Scientist: A tyrosine on one of the target's strands stands out at this site. What are we working with?

Colleague: The target is a sigma 54-interacting transcriptional regulator from Bacillus, possibly a single domain, and the binder is a nanobody. All structures and binding outcomes here come from computation, not measurement.

Scientist: I'll number each chain sequentially, without an antibody scheme.

Target: MAKQFTKNDQPVLITGEIGTGKSRFAQEMAHSFAAQASMKYIYCPIVDEVTLQEAFTHAANHVLYLDEVSAFSIPMQHQVIRFLEDSPATKIIASSSLSLEAMSVSSSFLPELFYRLNVLHIP

Starting nanobody: QVQLQESGGGSVQAGGSLKLSCAASGRTISTYNMGWFRQAPGQDREFVATILKSGKTAYADSVKGRFTISRDNAKNTGYLQMNSLKPEDTAVYYCAADLYGTVIVDNGDDYWGQGTQVTVSS

How do they meet?

Colleague: The binder's CDR3 pairs backbone to backbone with the target strand carrying that tyrosine, Y41. CDR2 packs against the target's Y43 and I46.

Scientist: Is the design with L to R at position 52 and A to Y at position 58 predicted to bind more strongly?

Colleague: No, more weakly. In the parent, our best design so far, both CDR2 residues rest on the target's I46, and A58 also meets Y43. The variant has no reliable pose. Charge may suit this greasy patch poorly, or tyrosine may crowd it.

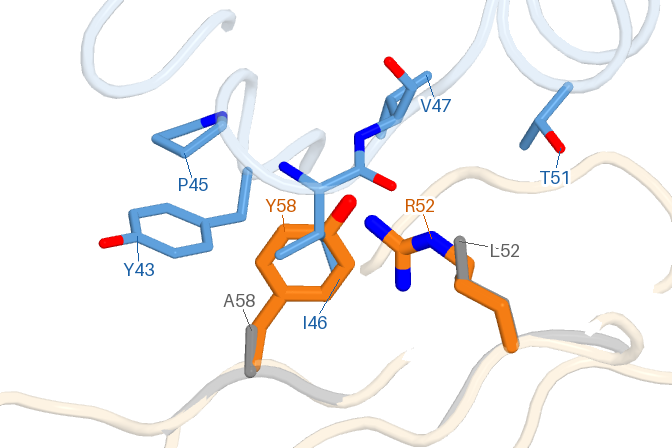
L to R at position 52 and A to Y at position 58 near the target's Y43 and I46, with old side chains gray, new ones orange and target residues blue. Throughout, dashed lines are the polar contacts of just the one model drawn; the text goes by what most predictions agree on, which may be fewer bonds.

Scientist: Do K to I at position 56 and Y to F at position 100 make it stickier?

Colleague: No, less sticky, the prediction says. The parent's K56 lies against the target's I46, while its Y100 packs on H58 and makes a backbone hydrogen bond to A55. Phenylalanine could keep both of those interactions, so with no dependable new pose, the contacts leave this unexplained.

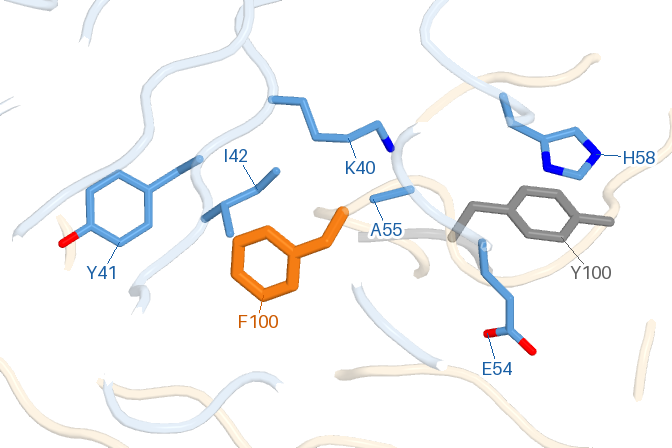
Y to F at position 100, near the target's E54, A55 and H58.

Scientist: Do V to K at position 103 and D to R at position 106 help or hurt?

Colleague: They are predicted to hurt. In the parent's CDR3, V103 pairs with the backbone of the target's Y41, and D106 touches S38. The variant's placement is uncertain, but added positive charge may be unwelcome near the target's K40.

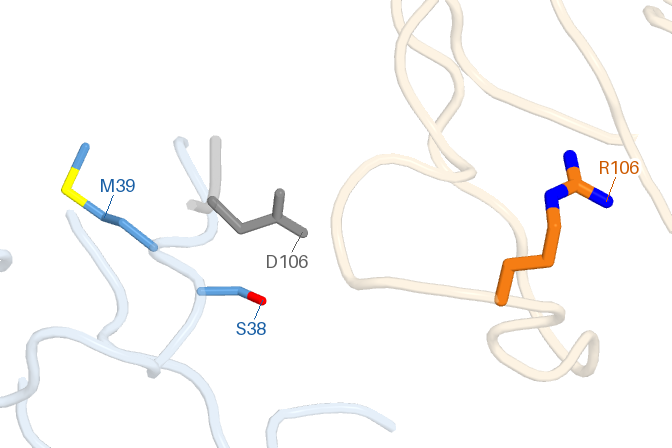
D to R at position 106, beside the target's S38 and M39.

Scientist: Briefly: Y to L at position 100, I to D at position 104, and binding?

Colleague: Impaired, as modelled, with no trustworthy pose. Leucine removes the binder's ring from the target's H58, while aspartate replaces an isoleucine that only grazes M39 and K40. Losing the flat packing surface could matter, though either mutation may be responsible.

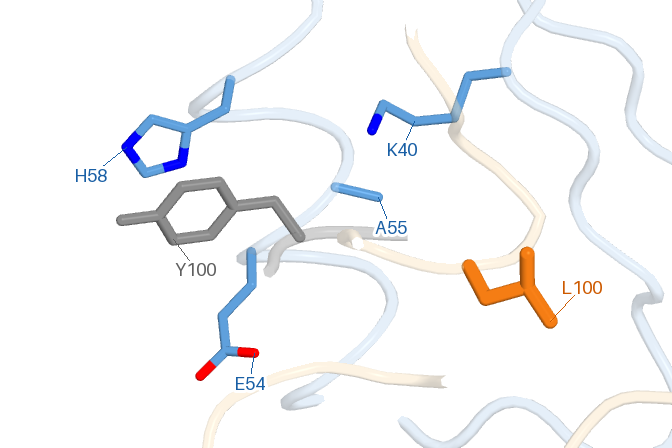
Y to L at position 100, near the target's A55 and H58.

Scientist: If we make T to S at position 28 and V to S at position 105, do we lose affinity?

Colleague: No, predicted affinity is about the same, so the parent stays. Position 28, in CDR1, makes no lasting contact either way. The binder's V105 has a backbone hydrogen bond to the target's M39, whereas S105 bonds to H62, perhaps an even trade.

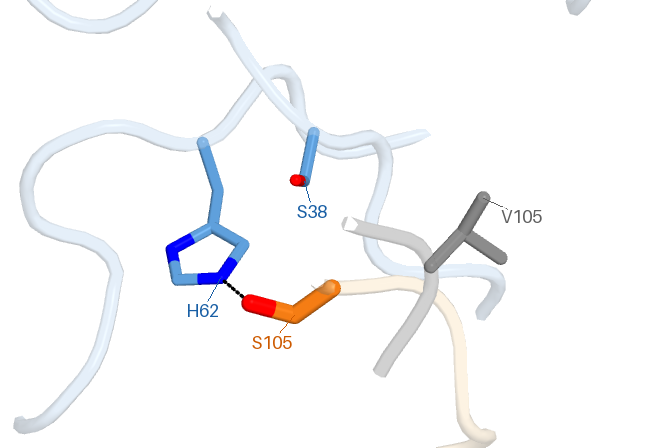
V to S at position 105, near the target's S38 and H62.

Scientist: Is K to Y at position 53 with I to Q at position 104 predicted to strengthen binding?

Colleague: No, binding appears weaker. The parent's K53, in CDR2, forms a salt bridge with the target's E54, which neutral tyrosine cannot replace. That seems likelier to matter than the glancing contacts of the binder's I104, but no firm pose emerges to check.

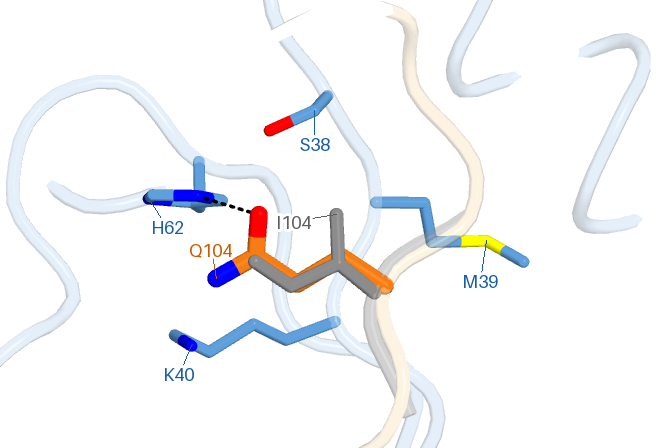
I to Q at position 104, near the target's M39 and K40.

Scientist: Do A to L at position 58 and T to I at position 102 make it stickier?

Colleague: No, it is expected to be less sticky, and its pose is unresolved. The parent's T102 hydrogen-bonds to the backbone of the target's Y41 and packs on I42. Isoleucine keeps the branching but lacks the hydroxyl, a plausible cost. Leucine may also fit awkwardly against the target's Y43 and I46.

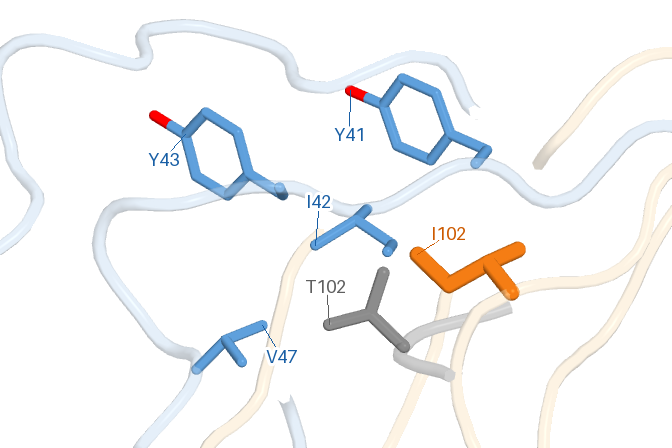
T to I at position 102, beside the target's Y41, I42 and Y43.

Scientist: Do D to R at position 98 and T to G at position 102 help or hurt?

Colleague: They hurt predicted binding. The binder's D98 forms a salt bridge with the target's K40, so arginine could turn attraction into repulsion. Glycine removes the threonine's hydroxyl and packing surface. Without a credible pose, both remain suspects.

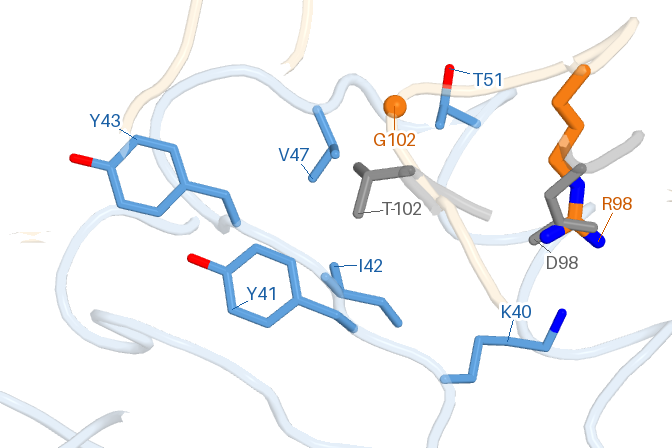
D to R at position 98 and T to G at position 102, near the target's K40, Y41 and I42.

Scientist: Briefly: A to F at position 58, D to S at position 98, I to K at position 104, N to S at position 107, and binding?

Colleague: Improved, in the prediction, so this becomes the parent. The pose shifts. The binder's K104 now packs on the target's Y41, plausibly through its long hydrocarbon stem. The binder's F58, F47 and T50 meet I46, and its L52 moves to V47. Its S107 merely brushes M39. The salt bridges to the target's K40 and R24 go, as does the binder's F47 contact with Y41. New packing may outweigh those losses, but no single mutation earns the credit.

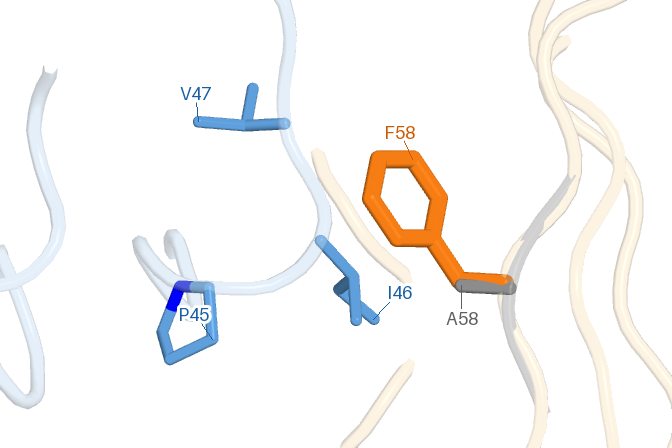
A to F at position 58, beside the target's P45, I46 and V47.

Scientist: If we make S to A at position 54 and G to R at position 101, do we lose affinity?

Colleague: Yes, computed affinity falls sharply, and no convincing pose remains. Alanine cannot keep the side-chain hydrogen bonding that the binder's S54 offers the target's D48. The parent's G101 skims the target's Y41, I42 and T51, where arginine may lack room.

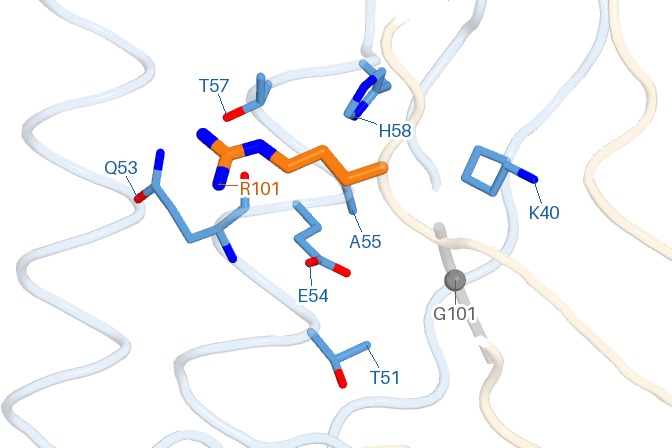
G to R at position 101, near the target's K40, T51 and E54.

Scientist: Is V to S at position 105 with S to Y at position 107 predicted to bind more strongly?

Colleague: Yes, it appears to, and we keep both. The binder's Y107 reaches the target's S23, Q27, M39 and Y41, where serine barely met M39. Position 105 goes from grazing the target's Q27 to packing on Y41, and the binder's T102 gains contact with I42. The broad ring is a plausible contributor, though it isn't tested alone.

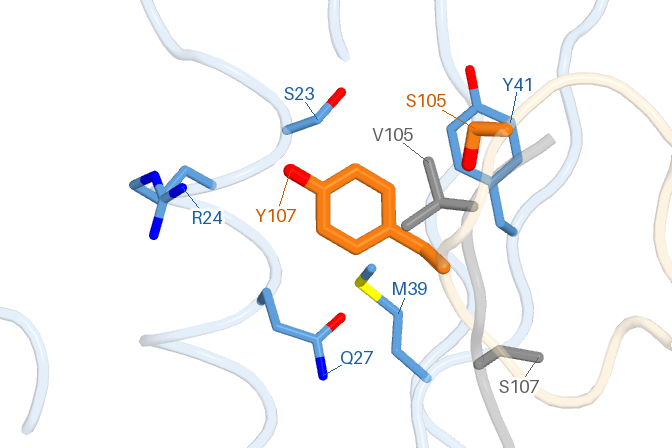
V to S at position 105 and S to Y at position 107, near the target's Q27, M39 and Y41.

Scientist: Do F to Y at position 58, T to A at position 102, K to I at position 104 and S to D at position 105 make it stickier?

Colleague: No, far less sticky by prediction, with no settled pose. The parent's T102 hydrogen-bonds to the backbones of the target's Y41 and Y43, and alanine has no hydroxyl to contribute. The other mutations alter the side chains covering the target's Y41, Y43 and I46, so the damage may be shared.

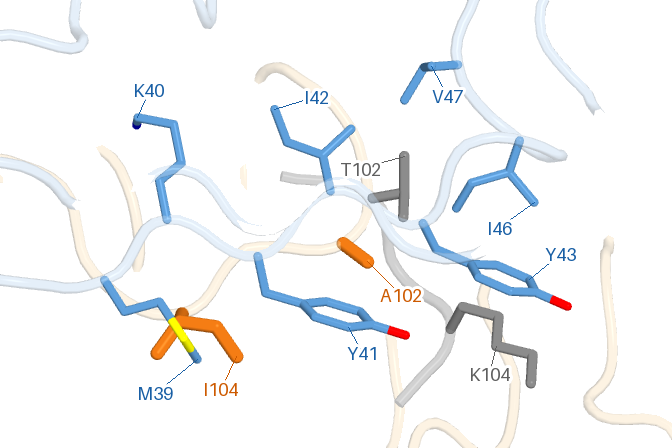
T to A at position 102 and K to I at position 104, along the target's Y41, I42 and Y43.

Scientist: Do L to I at position 52 and L to E at position 99 help or hurt?

Colleague: They are predicted to help, giving a new parent. Position 52 moves from the target's V47 and D48 onto I46. The binder's K56 joins it, F58 reaches Y43, and Y100 hydrogen-bonds to H58. Meanwhile its F47 and T50 leave I46, and K53 stops packing on E54. Isoleucine's branching may seat CDR2 better. Position 99 has no stable contact before or after, so its role is unclear.

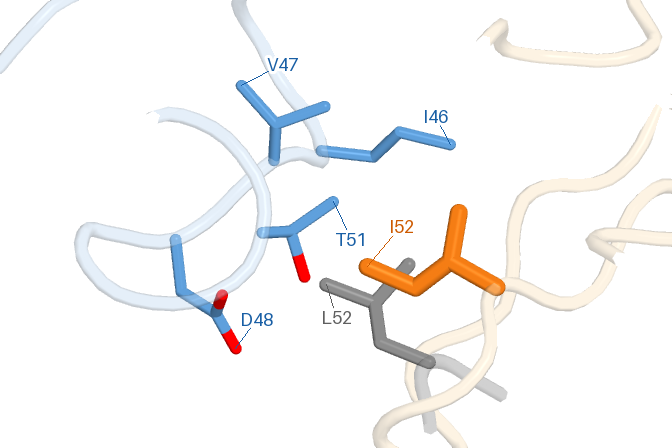
L to I at position 52, near the target's I46, V47 and D48.

Scientist: Briefly: F to A at position 58, S to D at position 98, and binding?

Colleague: Improved, as computed, and both reversions carry forward. The binder's D98 restores the salt bridge to the target's K40, which serine hardly touched, and A58 still meets Y43 and I46 without a ring. The charge pair may help offset what goes: the binder's S54 and D109 lose hydrogen bonds to D48 and M39 respectively, and its T102 leaves I46.

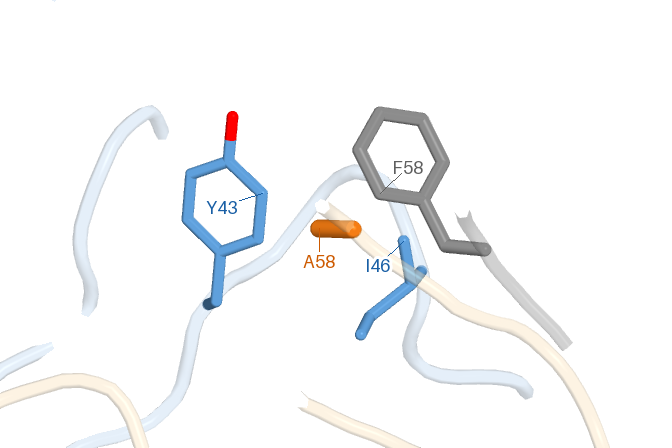
F to A at position 58, against the target's Y43 and I46.

Scientist: If we make A to I at position 58 and T to R at position 102, do we lose affinity?

Colleague: Yes, predicted affinity drops steeply, and the pose becomes indeterminate. The parent's T102 nestles along the target's Y41, I42 and Y43, where long, charged arginine probably fits badly. Branched isoleucine could also jostle the target's Y43 and I46.

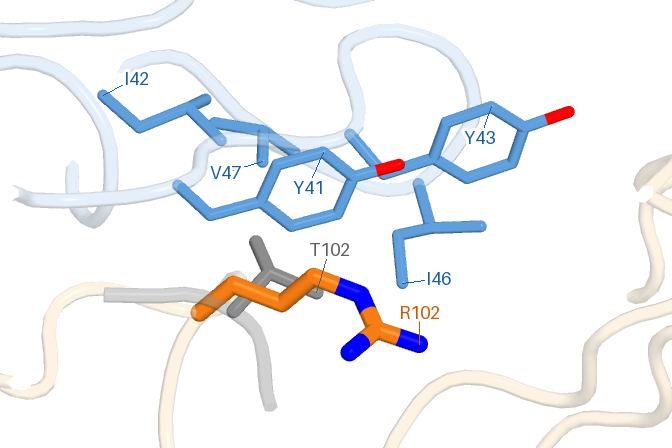
T to R at position 102, near the target's Y41, I42 and Y43.

Scientist: Which design is best overall?

Colleague: The one with the reversions at positions 58 and 98. It has a confidently modelled interface and is predicted to bind far better than the start, from which it differs at I52, E99, K104, S105 and Y107.

Final nanobody: QVQLQESGGGSVQAGGSLKLSCAASGRTISTYNMGWFRQAPGQDREFVATIIKSGKTAYADSVKGRFTISRDNAKNTGYLQMNSLKPEDTAVYYCAADEYGTVKSDYGDDYWGQGTQVTVSS

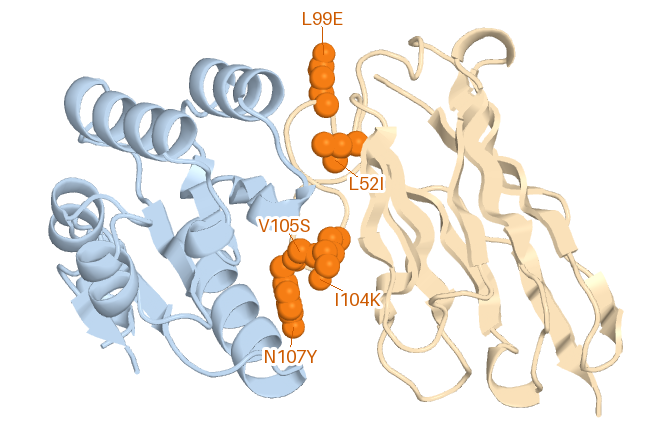
The final complex, with the target pale blue, the binder pale orange and side chains that differ from the start as orange spheres.

Scientist: So what does this target want?

Colleague: The predictions favor a CDR3 paired with the target's Y41 strand, with a small, hydroxyl-bearing threonine at binder position 102. Every design replacing it fares worse, though always alongside other mutations. They favor K104 and S105 covering the target's Y41, and tyrosines at binder positions 100 and 107 reaching H58 and the R24 and Q27 helix.

The target's I46 suits nonpolar packing from the binder's I52, A58 and the stem of K56. At position 58 alanine suffices, and phenylalanine is the only larger residue seen in an improved design. Opposite charges complete the interface: the binder's D98 facing K40, and its K53 facing E54. The predictions argue against losing the binder's T102 or Y100, and against arginine at its positions 52, 98, 101, 102 and 106, with the caution that no mutation is tested alone.